# Reshaping a minibinder against the ribonuclease P protein

The target was the protein component of ribonuclease P from Pseudomonadota: MPKTLKFESLKGNSEFKKILSAKKVSSDLFTIYYANKETAPEINKIHISFVSAKKLGNAVKRNKIRRRLKMAARKAITEIDSFNNKYKYAVFAKSKIYDVDFNKIVQELGYKFGSLK

The starting binder was a helical miniprotein of 81 residues: DETEERLDVALGLFELMISQEGLSKRIAKAAMREFSRKVDEAKKEAKSASEEGIAAIFQSLYSAMFSTKKKYVELDKALRQ

In silico complex, binder last:
Amino acid sequence: MPKTLKFESLKGNSEFKKILSAKKVSSDLFTIYYANKETAPEINKIHISFVSAKKLGNAVKRNKIRRRLKMAARKAITEIDSFNNKYKYAVFAKSKIYDVDFNKIVQELGYKFGSLK
Amino acid sequence: DETEERLDVALGLFELMISQEGLSKRIAKAAMREFSRKVDEAKKEAKSASEEGIAAIFQSLYSAMFSTKKKYVELDKALRQ
Repeated sequence: MPKTLKFESLKGNSEFKKILSAKKVSSDLFTIYYANKETAPEINKIHISFVSAKKLGNAVKRNKIRRRLKMAARKAITEIDSFNNKYKYAVFAKSKIYDVDFNKIVQELGYKFGSLK
Repeated sequence: DETEERLDVALGLFELMISQEGLSKRIAKAAMREFSRKVDEAKKEAKSASEEGIAAIFQSLYSAMFSTKKKYVELDKALRQ
């Protein structure tokens, strides 16, 4: 994996439609939705968005959760050998994520991303 | 339960979609209020729905997601003139 990963958020109605019906893997902390990219993957670009539902808290709390997830995902993806860049992803936070350490989030994300072949 | 999670996902994705459009804060808030009401109604309907009814609820909600976005993008554009 390259040292600097560029995260590009999902854009356009077509990408959102695919995520709404996509396959998912879940943990107590988050759910990862994933679907095939429409175009050939570019090595340094990862199509990924981070979502925090309104029920998780006010805007300040939700922004903090999204930042934590994004940072944890960047670390997890950098550390695993088997990240599958043919997929686009949406990561949805669950409420339990408030109760766990950053490194636990990294570990769980690494495991789940690494399991997607 | 799975149905409730998917309804929450739809609302979260709508928020992401709206955040990307560069709408004024007032228009974005109105869009979120309208779609949040549609999600709330979908939650009520889902409580007593059959499997076929739940599928129809999601089809209607996903369609409403994109039409509601379009509505408020067009409103924001009209107000900017």

The site combined a hydrophobic patch, formed by target F16, L20, Y33 and F92, with basic residues including K24, K55 and R62. Binder helix 1 laid nonpolar side chains on the patch and paired acidic ones with the positive charges. Binder helix 3 rested against the target helix bearing N13, F16, K17 and L20.

All structures and outcomes described here were computed predictions, not measurements. Each step applied one or more swaps to the parent sequence, meaning the best binder up to that point.

## Step 1: E5->D, R6->Q, M17->Y

Binder E5 formed a salt bridge with target K24 and a hydrogen bond with target T31. Binder R6 hydrogen-bonded to the backbone of target L20, and binder M17 rested on target F16.

Predicted affinity after these swaps stood far below that of the parent sequence. The variant could not be placed reliably on the target, so its contacts offered no explanation.

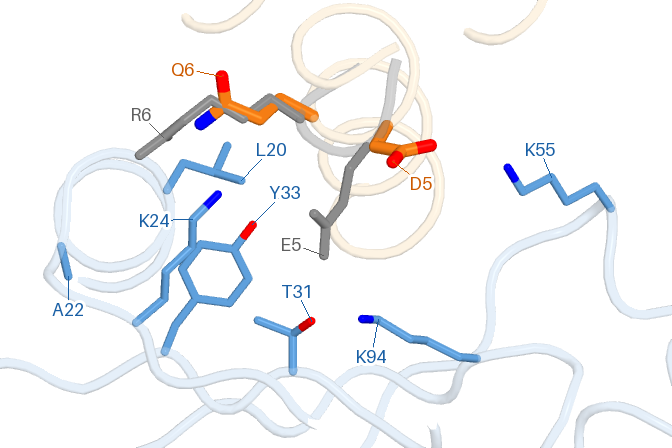
R6->Q and E5->D, with old side chains in gray, new ones in orange, and target residues including L20, K24 and T31 in blue. Throughout, dashed lines are the polar contacts of just the one model drawn; a bond that most other predictions lack is treated as absent in the text.

## Step 2: E5->R, R6->F, V9->A

These swaps again replaced binder E5 and R6, along with V9, which nestled against target Y33 and F92.

Here the changes sharply lowered modelled binding, and no dependable complex emerged. Arginine near target K24 may have turned attraction into repulsion, but its effect could not be separated from the others.

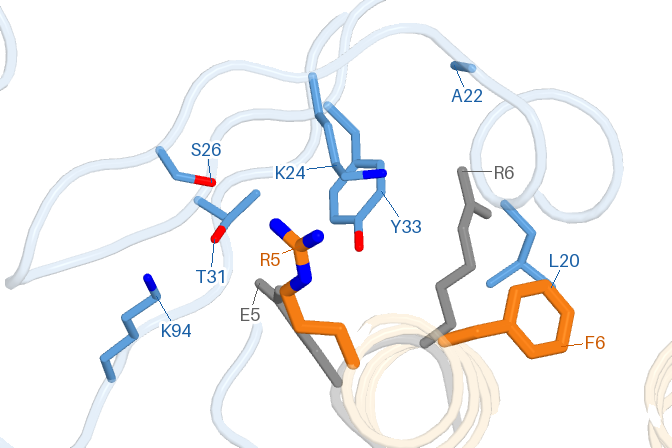
E5->R and R6->F near target L20, K24, Y33 and K94.

## Step 3: D8->S, L16->A, F66->Y

Binder D8 paired with target K55, and binder L16 touched target F16. On helix 3, binder F66 lay across target N13, F16, K17 and L20.

Computed binding strength seemed far lower than for the parent sequence, and the binding geometry was uncertain. Removing both a charge and hydrophobic bulk was a plausible cause.

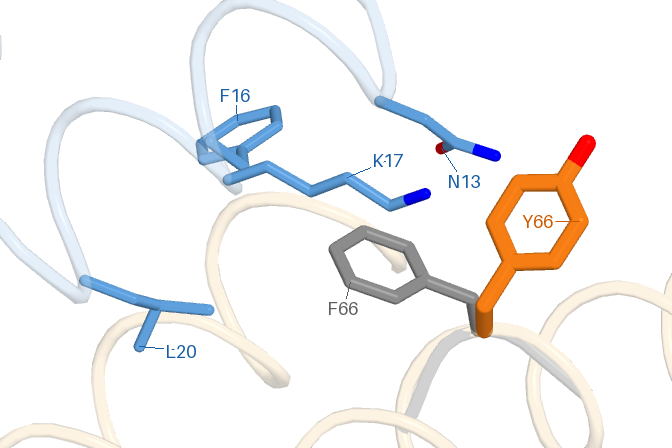
F66->Y, with the variant laid onto the earlier design's pose, beside target N13, F16, K17 and L20.

## Step 4: D8->Y, V9->S, Q20->W

Alongside the charge pair at binder D8 and the nonpolar contact at V9, this step altered Q20. That glutamine hydrogen-bonded to target S9 and the L10 backbone while touching target F16.

Applied to this binder, the swaps were predicted to be highly detrimental. With no trustworthy placement, the cause remained open, though tryptophan could hardly have reproduced glutamine's hydrogen bonding.

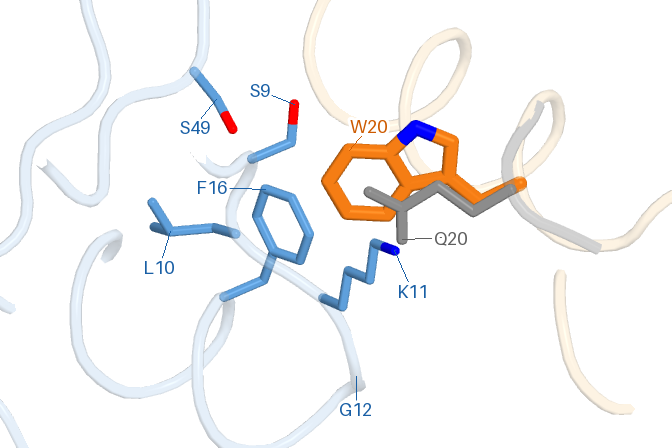
Q20->W among target S9, L10, F16 and S49.

## Step 5: E2->L

Binder E2, at the start of helix 1, formed a salt bridge with target K24.

Relative to the parent sequence, expected affinity was lowered. Leucine only grazed the lysine, suggesting that a nonpolar side chain suited this charged edge poorly.

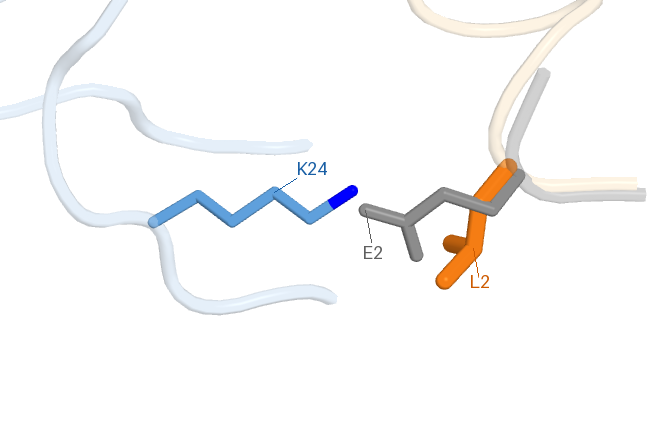
E2->L beside target K24.

## Step 6: V9->T, E15->M, L16->F

Binder V9 and L16 sat on the target's aromatic patch, while binder E15 formed a salt bridge with target R62.

Predicted affinity after the swaps stood below that of the parent sequence, which was still the starting design. Binder T9 added a hydrogen bond to target Y33, binder M15 leaned on target K54, and the new phenylalanine reached target F16, S49 and V51. However, the salt bridge disappeared, as did binder R6's backbone hydrogen bond and binder Q20's contact with target F16. Those losses may have outweighed the added packing.

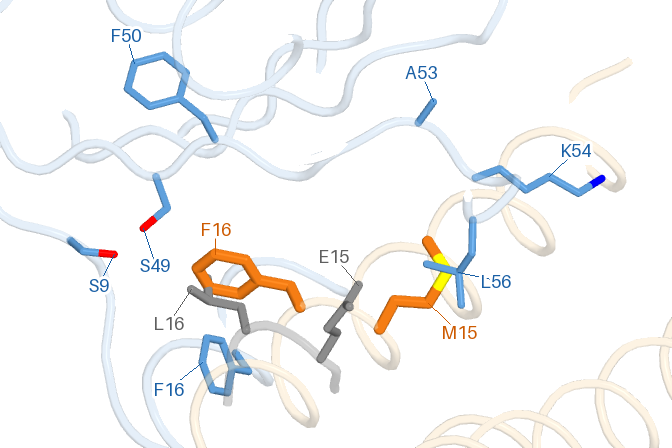
L16->F and E15->M near target F16, S49 and K54.

## Step 7: L11->E

Binder L11, on helix 1, had no consistent contact with the target.

Here the swap raised predicted binding, and E11 was carried forward. The glutamate lay against target K54. Binder E4 and E5 gained salt bridges to target K55 and K94, respectively, and binder D8 met target A53. Extra negative charge probably suited this lysine-rich surface, even though E11 made no salt bridge itself.

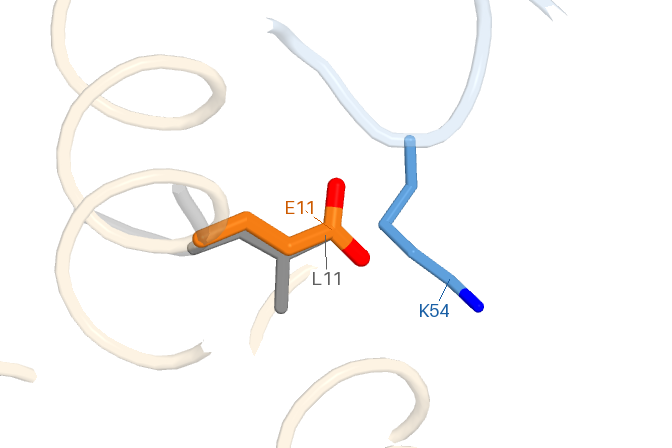
L11->E beside target K54.

## Step 8: E2->Q

In the new parent sequence, binder E2 still paired with target K24.

Modelled binding strength for the glutamine variant seemed about level with the parent's, and E2 was retained. Glutamine scarcely reached the lysine, so the salt bridge appeared dispensable. Together with step 5, this suggested that polarity mattered more than charge here, although the two steps had different parents.

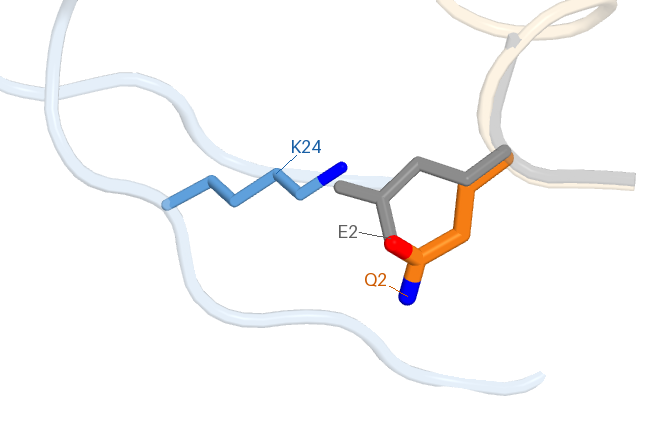
E2->Q beside target K24.

## Step 9: E5->R, E11->D, E15->Q

Binder E5 bridged target K24 and K94 and hydrogen-bonded to T31. Binder E11 touched target K54, and binder E15 paired with target R62 and R66.

These swaps were predicted to be strongly detrimental to binding. Binder R5 hydrogen-bonded to target Y33 but brought positive charge close to target K24. Binder D11 and Q15 hydrogen-bonded to the target's K54 backbone and R62, respectively, while binder E4 lost its salt bridge. Hydrogen bonds apparently could not compensate for lost charge pairs and added repulsion.

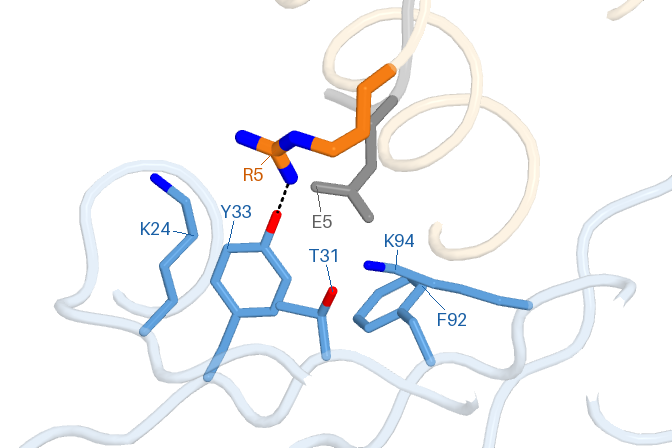
E5->R among target K24, T31, Y33, F92 and K94.

## Step 10: E15->D

This swap shortened the binder acid facing target R62 and R66 by one methylene group.

Relative to the parent sequence, computed affinity fell. Aspartate kept both salt bridges, but those from binder E2 and E4 were lost, while binder V9 and A10 gained contact with target L20. The shorter side chain may have shifted helix 1, preserving its own pairing at the expense of distant ones.

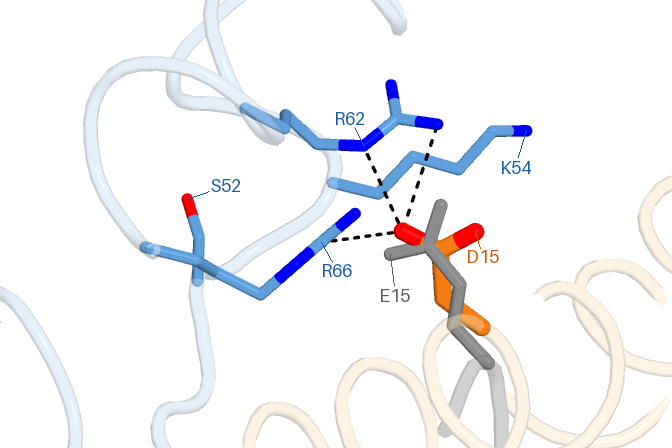
E15->D near target S52, K54, R62 and R66.

## Step 11: V9->A, E15->D, F66->L

Binder V9 contacted target Y33 and F92, binder E15 paired with target R62 and R66, and binder F66 covered target N13, F16 and K17.

Expected affinity after the swaps stood below the parent's. Alanine kept both aromatic partners, but aspartate held only target R62 and leucine only target N13. Binder E4 and E5 also lost salt bridges. Reduced coverage may have contributed, though E15->D had already been unfavorable alone.

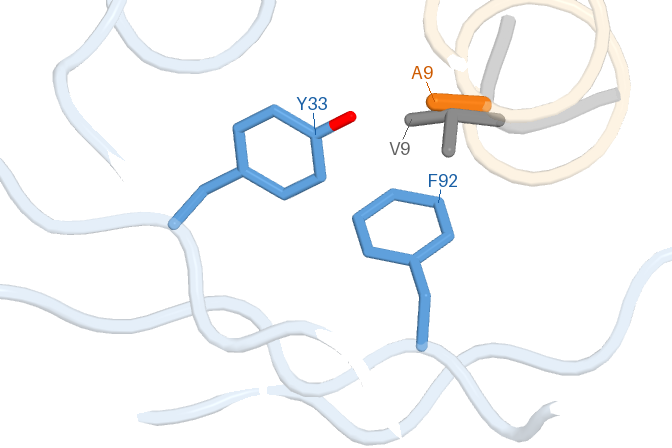
V9->A beside target Y33 and F92.

## Step 12: A10->R, L16->Q, Y62->S

Binder A10 brushed target L20, binder Y62 rested more fully against it, and binder L16 contacted target F16.

Here the swaps kept predicted binding roughly steady and were not adopted. Serine largely gave up target L20 while arginine gained contact with it, and glutamine exchanged nonpolar packing for a hydrogen bond to target S49. Gains and losses may have cancelled.

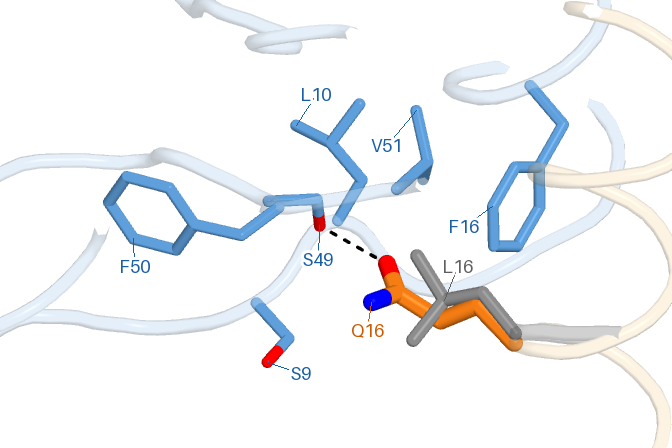
L16->Q near target F16, S49 and V51.

## Step 13: G12->A

Binder G12, within helix 1, made only marginal contact with target V51 and S52.

Computed binding strength for the alanine variant seemed higher than for the parent sequence, and A12 was carried forward. Its methyl group settled against target V51 and F92, probably filling a small hydrophobic gap. Alanine's greater preference for helices may also have helped.

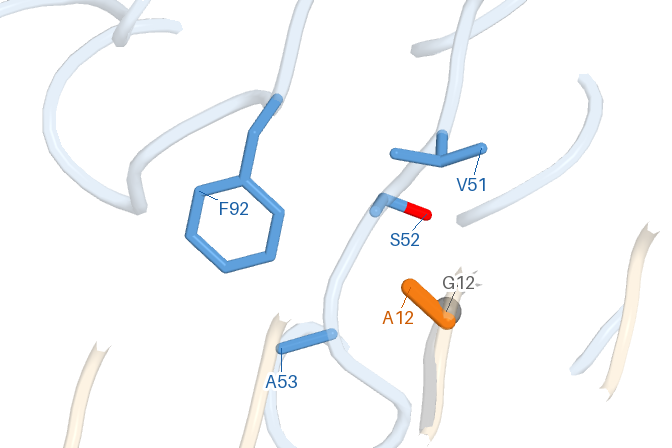
G12->A among target V51, S52, A53 and F92.

## Step 14: K25->R, A55->E, Y62->T

Binder K25 on helix 2 and A55 on helix 3 had no lasting target partners, whereas binder Y62 lay against target L20.

Applied together, the swaps were predicted to be about neutral for binding, and the parent sequence was kept. Binder R25 and E55 stayed unengaged. Threonine hardly reached target L20 and binder F66 lost contact with it, but binder F58 gained contact, perhaps compensating.

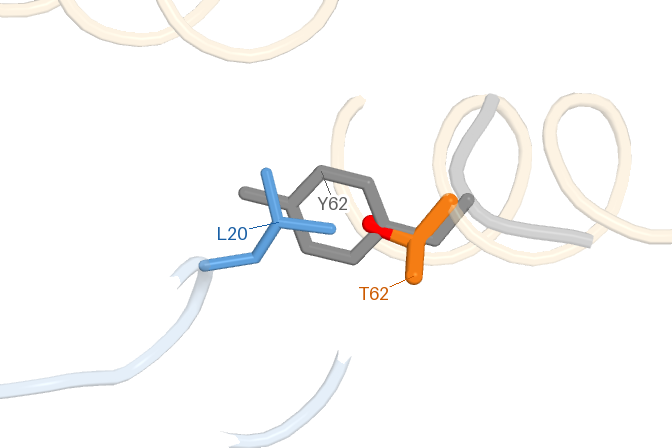
Y62->T beside target L20.

## Step 15: S36->R, M65->F, K77->R

Binder S36 on helix 2 skimmed target K54. On helix 3, binder M65 touched target L20, while binder K77 had no stable target contact.

Relative to the parent sequence, predicted affinity was raised, and all three swaps were carried forward. Binder F65 spanned target F16 and L20, binder R36 lay against target K54 despite their like charges, and binder R77 remained unengaged. Binder E5 and R6 gained contacts with target Y33, while those acquired by binder E4, D8 and E11 in step 7 disappeared. Broader hydrophobic coverage by F65 was a plausible explanation, but no variant isolated it.

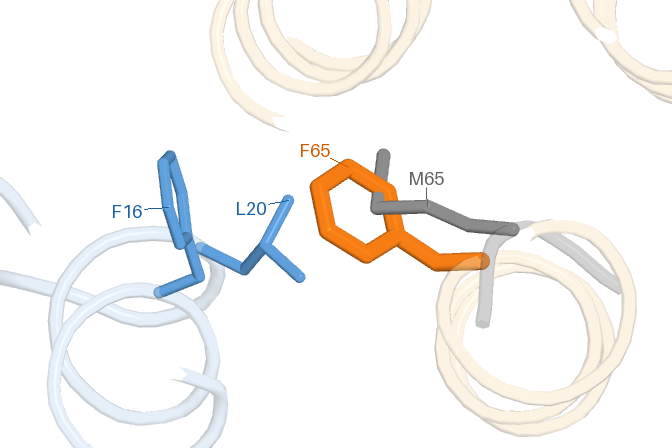
M65->F beside target F16 and L20.

## Step 16: F65->W

This swap enlarged the binder ring resting on target F16 and L20.

Modelled affinity afterward stood far below that of the parent sequence. Tryptophan kept both partners and added target K17. However, binder L16 lost target V51, binder Q20 lost target F16, and binder Y62 lost its hydrogen bond to the target L20 backbone. The larger ring probably pushed the surrounding interface out of alignment.

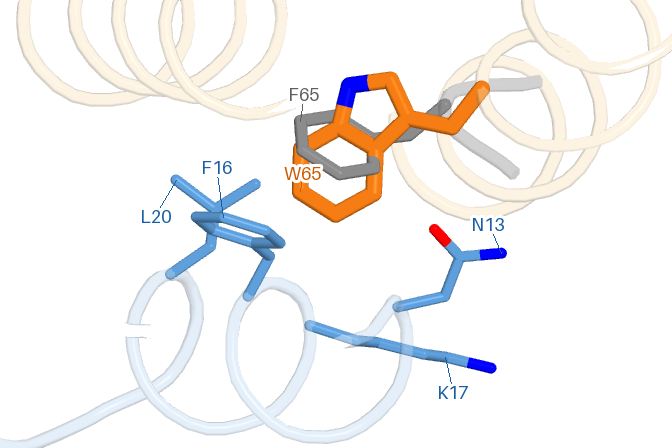
F65->W near target N13, F16, K17 and L20.

## The resulting binder

The best design carried L11->E, G12->A, S36->R, M65->F and K77->R, and was predicted to bind far better than the starting design, with a confidently modelled interface.

Its sequence was: DETEERLDVAEALFELMISQEGLSKRIAKAAMREFRRKVDEAKKEAKSASEEGIAAIFQSLYSAFFSTKKKYVELDRALRQ

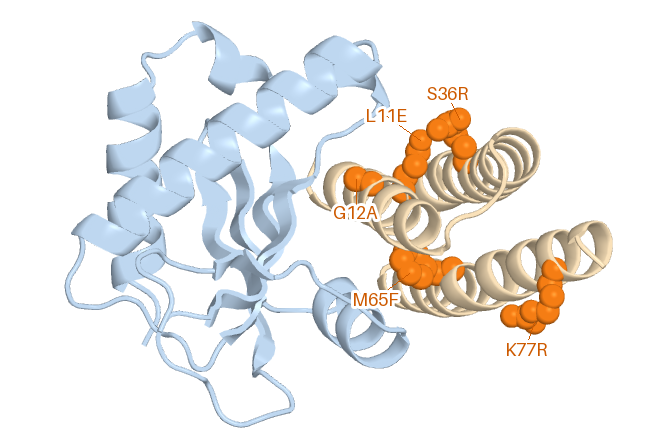
The whole final complex, with the target in pale blue, the binder in pale orange, and side chains differing from the start as orange spheres.

## What this target wanted from a binder

The predictions favored a closely fitted hydrophobic center. Binder V9, A12, L13, L16 and M17 covered target F16, L20, Y33, V51 and F92, while binder F65 and F66 added rings against target F16 and L20. Size mattered in both directions: alanine was preferred to glycine at position 12, but phenylalanine was strongly preferred to tryptophan at 65.

Around that center, they favored acids at binder positions 5, 8, 11 and 15, near the target's lysines and arginines, with glutamate's full reach at 15. Binder R6, Q20 and K69 supplied hydrogen bonds, though their individual worth was untested. Position 2 accepted a neutral polar residue, and position 62 tolerated smaller ones alongside other swaps.

The changes to avoid were leucine at position 2, aspartate at 15, tryptophan at 65, and combinations that removed or reversed the acidic charges on helix 1. New contacts often failed to improve predicted binding when established ones were lost elsewhere.